# Mutating a nanobody against a nucleotidyltransferase domain

The surface this nanobody covers is largely helical, with aromatic and aliphatic side chains bordered by charged ones. It belongs to the target, a polymerase beta nucleotidyltransferase domain-containing protein. All structures here are computed, so every binding outcome is a prediction rather than a measurement.

Target sequence: MSLINEATKQRIIQEVLEARKNRPQFLVAMQERQKQGLKIARQCAKILKERFGAEKVVLFGSLLDHQQMSWRSDIDLAVWGLPEKDYFKAVGVLLDIAEDCSLDLMEAQHAKPYILPAISQGIEL

Starting nanobody: EVQLVESGGGLVKPGGSLRLSCAASGFEFGSYMNAWFRQAPGKEREFVSAIDRDGDADYARSVKGRFTISRDNAKNSLYLQMNSLRAEDTAVYYCAAYYGGGSDIGGGNFFYWGQGTLVTVSS

Predicted starting complex, target first:
């Protein structure tokens, strides 16, 4: 029993074939995006520690492995010791540094248990 | 679904005033820290003002003394009163909310943006 008509099936097949053809170029692009993201993440961690007094910053999420990345991949940072009142000021400074990259900044003390494994697998910056 | 909707933007002459509003749905503003950001053409979003859960306000140096942030929890709304407007205040203004009491409410994100409202200050 087919739940997909033949025209839709053929469109899906062509999209898969095109994605396979472009995979090597995509992976090269993701490696370059990863390198830039890591550079930005380290700059962000330095600012968080030096200007905002953060004690620890961890990079986690898809930026750790370019094979898991996409054009929607964010720079995911967990921070310890950032005063709550400074959170939005910190975000503002980091957005200027990140420019074209998406950034998520999470206060580690507010992290839900389901996200802790990802943070624990991260890189301390 | 959490949504933030800004309104009140428009065209105003230098020295004029505008009041921006941000209506929240899907959550209560009192559970969040709230802020206004702005983005001028060709620039990144920059911090304008924030209000914490206790109602204490903070401001970027460029707007301090001219802008006032406030929150009305009964109307579930955030406001930015902008006075003595200058050409450099021209930007799209964004409402923001950050939930600090837990990492996942209503969608898995910790930080929510509105769609923006345009403020143009021109002679």
């Amino acid at each position: 029993m087919s739940l997909i008509n033949e025209a839709t099936k053929q469109r899906i097949i062509q999209e898969v074939l095109e994605a396979r053809k472009n995979r090597p170029q995509f992976l090269v692009a993701m490696q370059e995006r990863q390198k830039q993201g890591l550079k930005i993440a380290r700059q962000c961690a330095k600012i968080l520690k030096e200007r905002f007094g953060a004690e620890k910053v961890v990079l986690f999420g898809s930026l750790l492995d370019h094979q898991q990345m996409s054009w929607r991949s964010d720079i995911d940072l967990a921070v310890w010791g950032l005063p709550e009142k400074d959170y939005f000021k910190a975000v503002g400074v980091l957005l200027d540094i990140a420019e074209d990259c998406s950034l998520d900044l999470m206060e580690a003390q507010h992290a839900k248990p389901y996200i802790l494994p990802a943070i624990s697998q991260g890189i301390e910056l | 679904e959490v949504q933030l909707v800004e309104s009140g933007g428009g065209l105003v002459k230098p020295g004029g005033s505008l009041r921006l509003s941000c209506a929240a749905s899907g959550f209560e503003f009192g559970s969040y820290m709230n802020a206004w950001f702005r983005q001028a053409p060709g620039k990144e979003r920059e911090f304008v003002s924030a209000i914490d859960r206790d109602g204490d306000a903070d401001y970027a140096r460029s707007v301090k003394g001219r802008f006032t942030i406030s929150r009305d929890n009964a109307k579930n709304s955030l406001y930015l009163q902008m006075n003595s407007l200058r050409a450099e205040d021209t930007a799209v203004y964004y409402c923001a909310a950050y939930y600090g009491g837990g990492s996942d409410i209503g969608g898995g994100n910790f930080f929510y943006w509105g769609q923006g409202t345009l403020v143009t200050v021109s002679s």

Numbering runs sequentially along each chain, not by an antibody scheme. Each mutant is made from and compared with the baseline, the best design so far.

## p.Asn109Arg

Does the binder attach better after p.Asn109Arg?

Result: No, it is predicted to attach far less well. Binder Asn109, in CDR3, has no steady target contact, and the mutant cannot be placed reliably, so contacts do not explain the loss. The starting design remains the baseline.

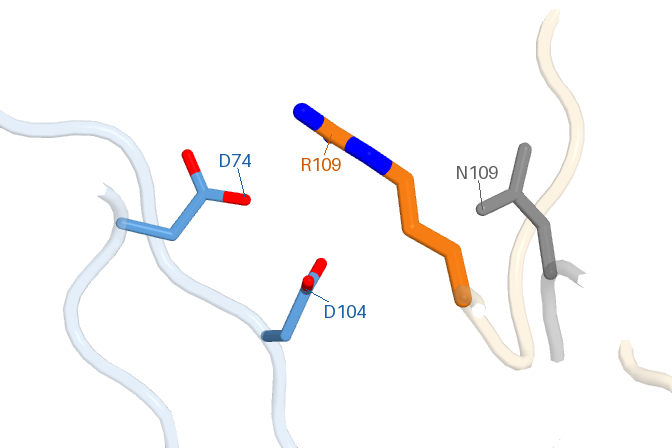
Binder p.Asn109Arg, old side chain gray and new orange, with target Asp74 and Asp104 in blue. Dashes in these pictures mark polar contacts in a single prediction; the description keeps to bonds found in a majority of the models.

## p.Tyr98Pro, p.Gly102Ala and p.Phe110Val

Is the effect of these CDR3 mutations on affinity positive, negative or null?

Result: Strongly negative in the prediction, and the mutant is dropped. Binder Tyr98 lies against target Tyr87 and Phe88 and hydrogen-bonds to Glu107, while binder Gly102 and Phe110 make little contact. No dependable complex emerges. Proline lacks tyrosine's reach and restricts the backbone, which may matter, but its effect is not isolated.

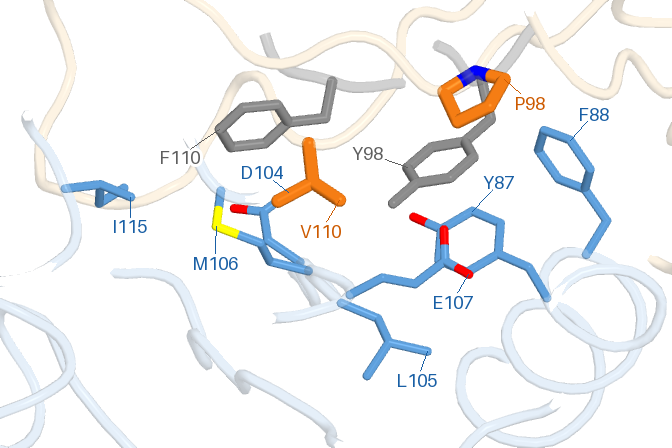
Binder p.Tyr98Pro and p.Phe110Val with target Tyr87, Phe88 and Glu107.

## p.Arg53Ser and p.Ser103Asp

Does this pair make the nanobody a weaker binder?

Result: Yes, far weaker as modelled, with no trustworthy binding position. Serine cannot keep the salt bridge from CDR2 Arg53 to target Glu84, a plausible cost. CDR3 Ser103 only grazes target Tyr114 beforehand. Neither mutation is kept.

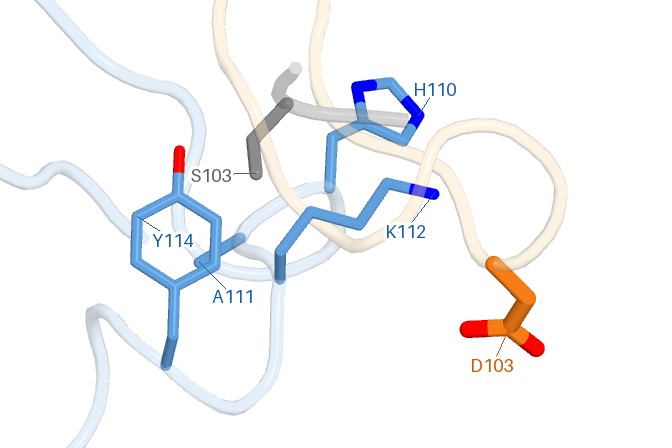
Binder p.Ser103Asp with target Lys112 and Tyr114.

## p.Met33Trp, p.Tyr98Trp and p.Asp104Val

Do these mutations help the binder attach?

Result: No, predicted attachment is much poorer, and the baseline stands. CDR1 Met33 and CDR3 Tyr98 both rest against target Tyr87 and Phe88, whereas binder Asp104 hardly reaches target Tyr114. Two tryptophans may crowd the shared patch, though the mutant's placement is too uncertain to tell.

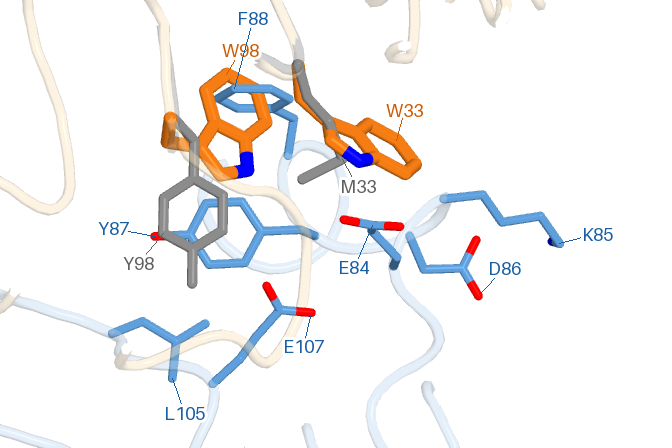
Binder p.Met33Trp and p.Tyr98Trp with target Glu84, Tyr87 and Phe88.

## p.Tyr98Arg, p.Phe110Ser and p.Phe111Ile

Is this CDR3 combination positive, negative or null for affinity?

Result: Positive, by prediction, and it becomes the baseline. Binder Arg98 still lies against target Tyr87 and Phe88 but meets Glu107 with a salt bridge in place of tyrosine's hydrogen bond. Binder Ser110 gains a hydrogen bond to target Asp104. Binder Ile111 keeps target Phe88 and Val91 and adds Tyr87, which binder Met33 stops touching. Better pairing with the target's acidic groups probably helps, although no single mutation can take the credit.

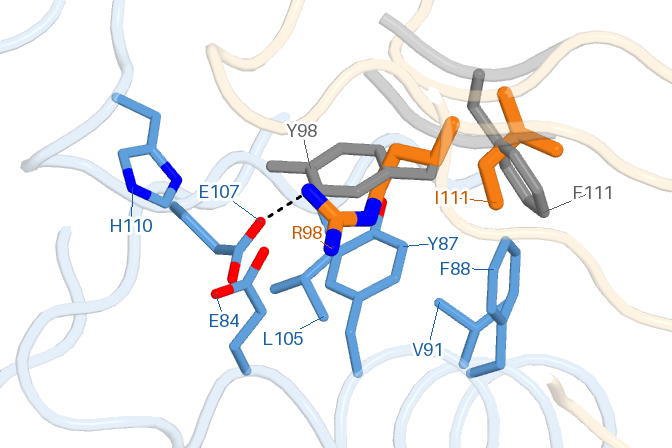
Binder p.Tyr98Arg and p.Phe111Ile with target Tyr87, Phe88, Val91 and Glu107.

## p.Gly100Ala

Does p.Gly100Ala weaken binding?

Result: No, computed binding is about equivalent, so glycine stays. CDR3 Gly100 skims target Glu84, Glu107 and His110, and alanine makes no lasting contact, perhaps because a methyl group is too short. Binder Ala96 gains contact with target Phe88, without evident benefit.

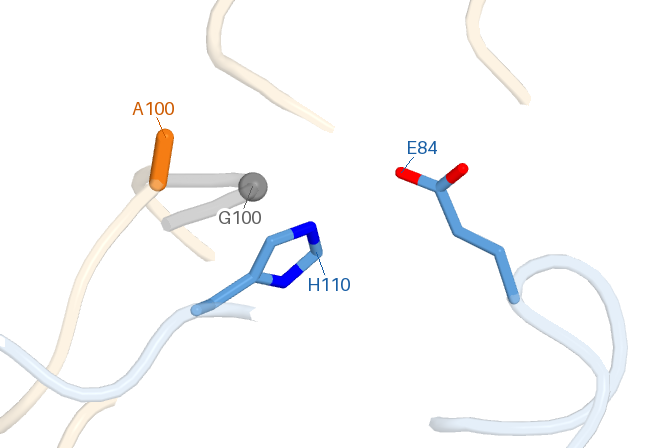
Binder p.Gly100Ala with target Glu84 and His110.

## p.Arg98Met

Does the binder attach better after p.Arg98Met?

Result: No, it is expected to attach about as before, and arginine stays. Methionine loses the salt bridge to target Glu107 but still covers Tyr87 and Phe88. Binder Ala96 now touches target Phe88, and binder Gly101 forms a backbone hydrogen bond with target Lys112. Either these gains compensate or the bridge contributes little.

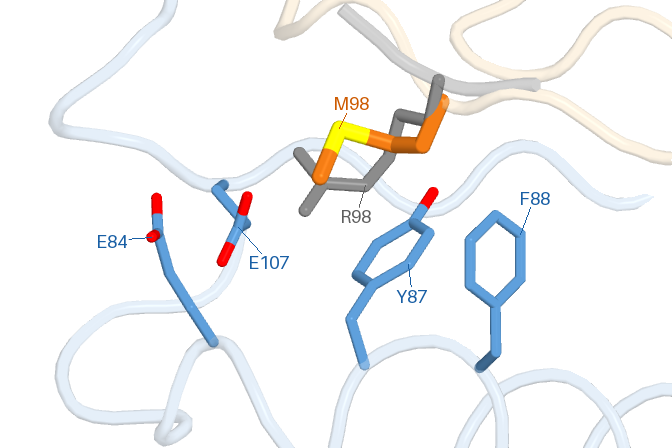
Binder p.Arg98Met with target Tyr87, Phe88 and Glu107.

## p.Tyr59Trp and p.Arg98Met

Is this pair's effect on affinity positive, negative or null?

Result: Essentially null in the model, leaving the baseline unchanged. CDR2 position 59 only brushes target Lys89 with either ring. Binder Met98 touches target Tyr87, Phe88 and Glu107 without a salt bridge. Added packing by binder Met33, Arg53 and Ala96 may offset that loss.

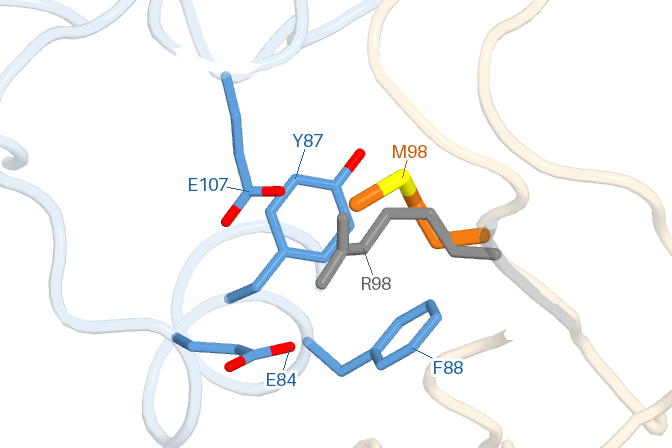
Binder p.Arg98Met with target Glu84, Tyr87, Phe88 and Glu107.

## p.Ala35Val

Does p.Ala35Val make this a weaker binder?

Result: Yes, it is predicted to be much weaker and is discarded. CDR1 Ala35 sits against target Phe88, as do binder Phe37, Phe47 and Ala50. The mutant has no reliable bound arrangement, but a likely explanation is that branched valine takes up room the target's ring needs.

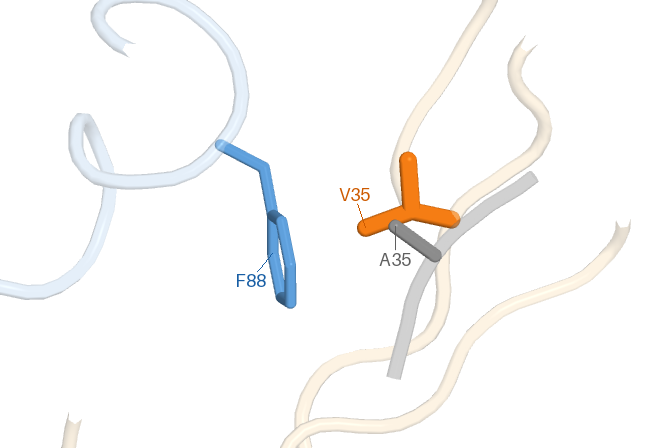
Binder p.Ala35Val with target Phe88.

## p.Ala35Tyr and p.Asp104Trp

Is attachment better with these two aromatic residues?

Result: No, modelled attachment is far worse, with no credible placement, and neither is kept. Tyrosine puts still more bulk beside target Phe88, consistent with crowding. Binder Asp104 only grazes target Lys112 beforehand, and tryptophan's share of the loss is unknown.

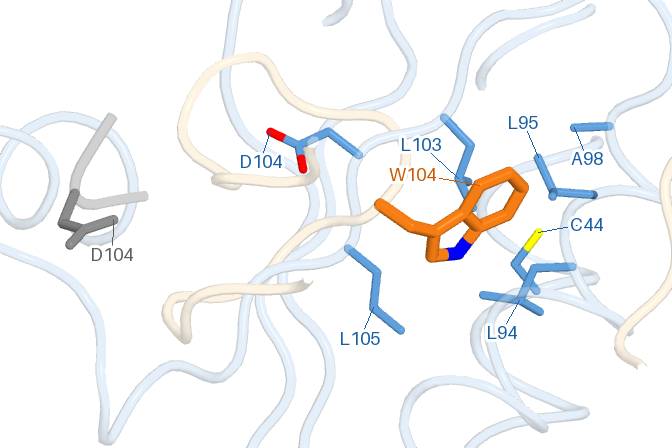
Binder p.Asp104Trp with target Leu95, Leu103 and Asp104.

## p.Arg98Lys, p.Ser103Asp and p.Ile111Leu

Is their joint effect on affinity positive, negative or null?

Result: About null, as computed, so the baseline holds. Binder Lys98 preserves the aromatic contacts and the salt bridge to target Glu107, as suits another long cation. Binder position 103 loses a backbone hydrogen bond with target Tyr114. Binder Leu111 keeps target Val91 but leaves Tyr87 and Phe88, while binder Phe37 gains target Leu95.

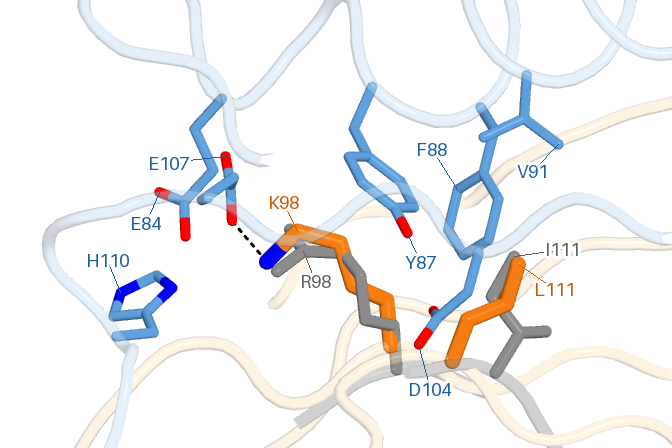
Binder p.Arg98Lys and p.Ile111Leu with target Tyr87, Phe88, Val91 and Glu107.

## p.Gly100Tyr

Does p.Gly100Tyr weaken the binder?

Result: No, it is in fact predicted to be stronger, and becomes the baseline. Where glycine scarcely meets the surface, binder Tyr100 lies against target Glu107 and His110 and hydrogen-bonds to Glu107. Binder Ala96 also gains target Phe88, but it does so with p.Gly100Ala too, so tyrosine's reach and polar tip are the likelier cause.

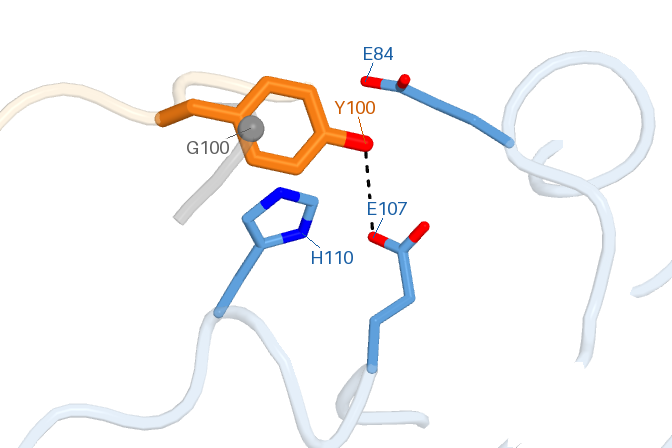
Binder p.Gly100Tyr with target Glu84, Glu107 and His110.

## p.Asn109Arg and p.Ile111Leu

Does the binder attach better with this pair?

Result: Yes, predicted attachment improves, and both are carried forward. Binder Arg109 rests against target Asp104, replacing asparagine's hydrogen bond. Binder Leu111 gives up target Tyr87 and Phe88, keeps Val91 and adds a backbone hydrogen bond to target Asp104. Framework Phe37 and Arg45 gain target Leu95, and binder Gly108 gains a backbone hydrogen bond to target Tyr114, while binder Ala96 loses its packing against target Phe88.

Alone in the starting design, p.Asn109Arg is very harmful, and p.Ile111Leu has appeared in a neutral mutant. Their value therefore seems to depend on the surrounding loop.

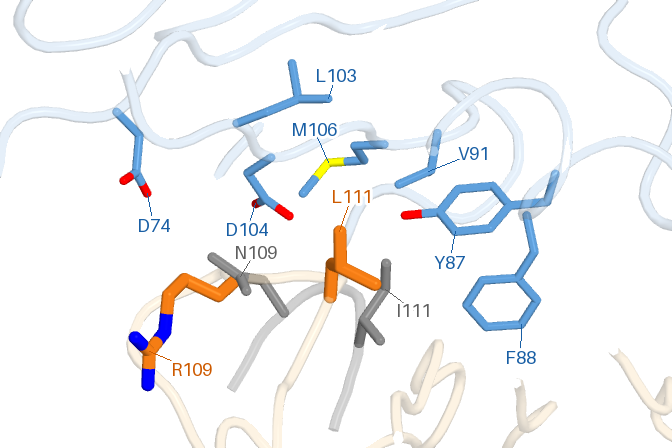
Binder p.Asn109Arg and p.Ile111Leu with target Asp74, Val91 and Asp104.

## p.Ala96Asp, p.Tyr100His and p.Asp104Ser

Are these CDR3 mutations positive, negative or null for affinity?

Result: Sharply negative in the prediction, and they are rejected. In the baseline, binder Tyr100 hydrogen-bonds to target Glu107, and binder Asp104 to target Tyr114. Shorter side chains may miss these partners, and binder Asp96 would bring a charge near hydrophobic target Phe88. Without a dependable complex, the cause stays open.

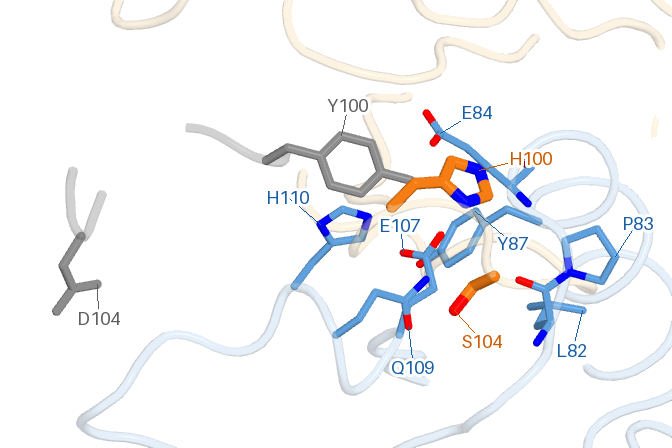
Binder p.Tyr100His and p.Asp104Ser with target Glu84, Glu107 and His110.

## p.Gly101Val

Is the nanobody a weaker binder with p.Gly101Val?

Result: Yes, far weaker as computed, so glycine stays. CDR3 Val101 touches target Lys112 but loses glycine's backbone hydrogen bond to it. Neighbouring binder Tyr100 also loses its hydrogen bond and packing with target Glu107. Glycine may permit a loop shape that supports both interactions.

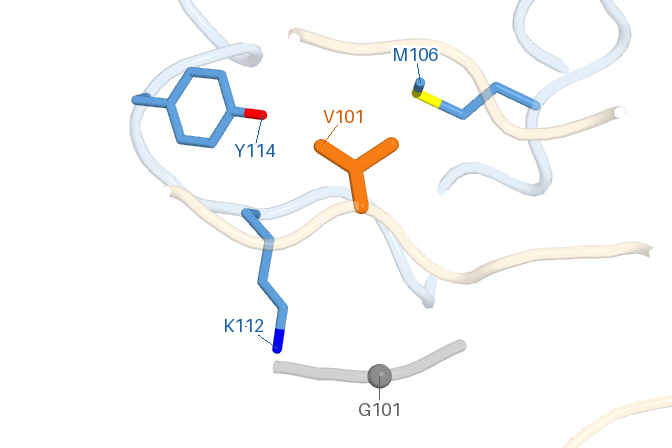
Binder p.Gly101Val with target Met106, Lys112 and Tyr114.

## p.Met33Asn, p.Arg98His and p.Gly101Asp

Does this combination improve attachment?

Result: No, expected attachment is much worse, and the baseline is retained. Binder Asn33 hydrogen-bonds to target Glu84 and keeps Phe88 but loses Tyr87. Binder His98 meets target Glu107 with a hydrogen bond instead of a salt bridge. Binder Ser110 trades packing against target Met106 for a hydrogen bond to the backbone of target Leu105. Binder Asp101 lacks the bond to target Lys112, and binder Tyr100 again loses target Glu107. This echo of p.Gly101Val suggests that removing the glycine contributes.

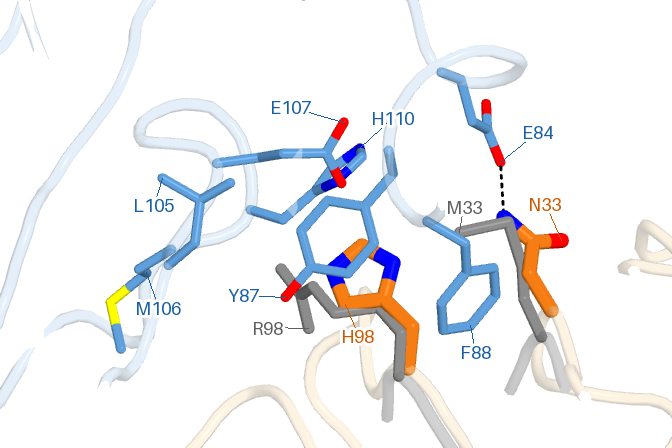
Binder p.Met33Asn and p.Arg98His with target Glu84, Tyr87, Phe88 and Glu107.

## The final design

The best design carries p.Tyr98Arg, p.Gly100Tyr, p.Asn109Arg, p.Phe110Ser and p.Phe111Leu relative to the start. It is predicted to bind far better, with a confidently modelled interface.

Final sequence: EVQLVESGGGLVKPGGSLRLSCAASGFEFGSYMNAWFRQAPGKEREFVSAIDRDGDADYARSVKGRFTISRDNAKNSLYLQMNSLRAEDTAVYYCAARYYGGSDIGGGRSLYWGQGTLVTVSS

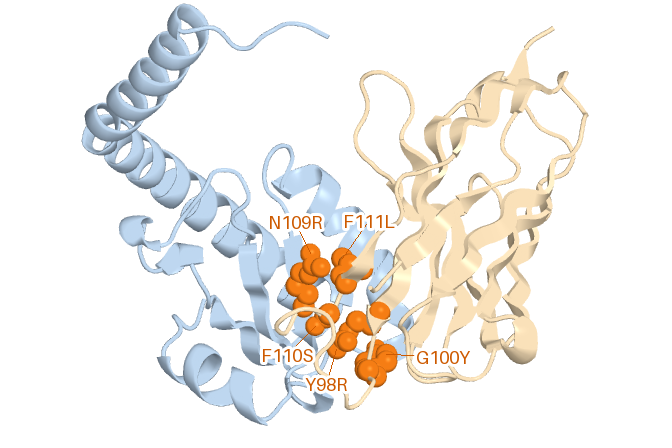
The final complex, target pale blue and binder pale orange, with side chains that differ from the start as orange spheres.

## What this target wants from a binder

The predictions favor a close hydrophobic fit around target Phe88, supplied by binder Met33, Ala35, Phe37, Phe47 and Ala50. Binder Leu111 and Trp113 extend it over target Val91 and Leu95, while binder Arg53 and Asp58 pair with target Glu84 and Lys89.

In CDR3, they favor a long, flexible side chain at position 98, where the charge appears optional, and tyrosine at 100 to reach target Glu107 and His110. Binder Gly101 hydrogen-bonds to target Lys112, and binder Asp104 and Gly108 to target Tyr114. Binder Arg109, Ser110 and Leu111 gather at target Asp104, though their benefit is seen only in combinations.

The clearest things to avoid are enlarging binder Ala35, replacing binder Gly101, and assuming that a mutation behaves alike in different versions of CDR3.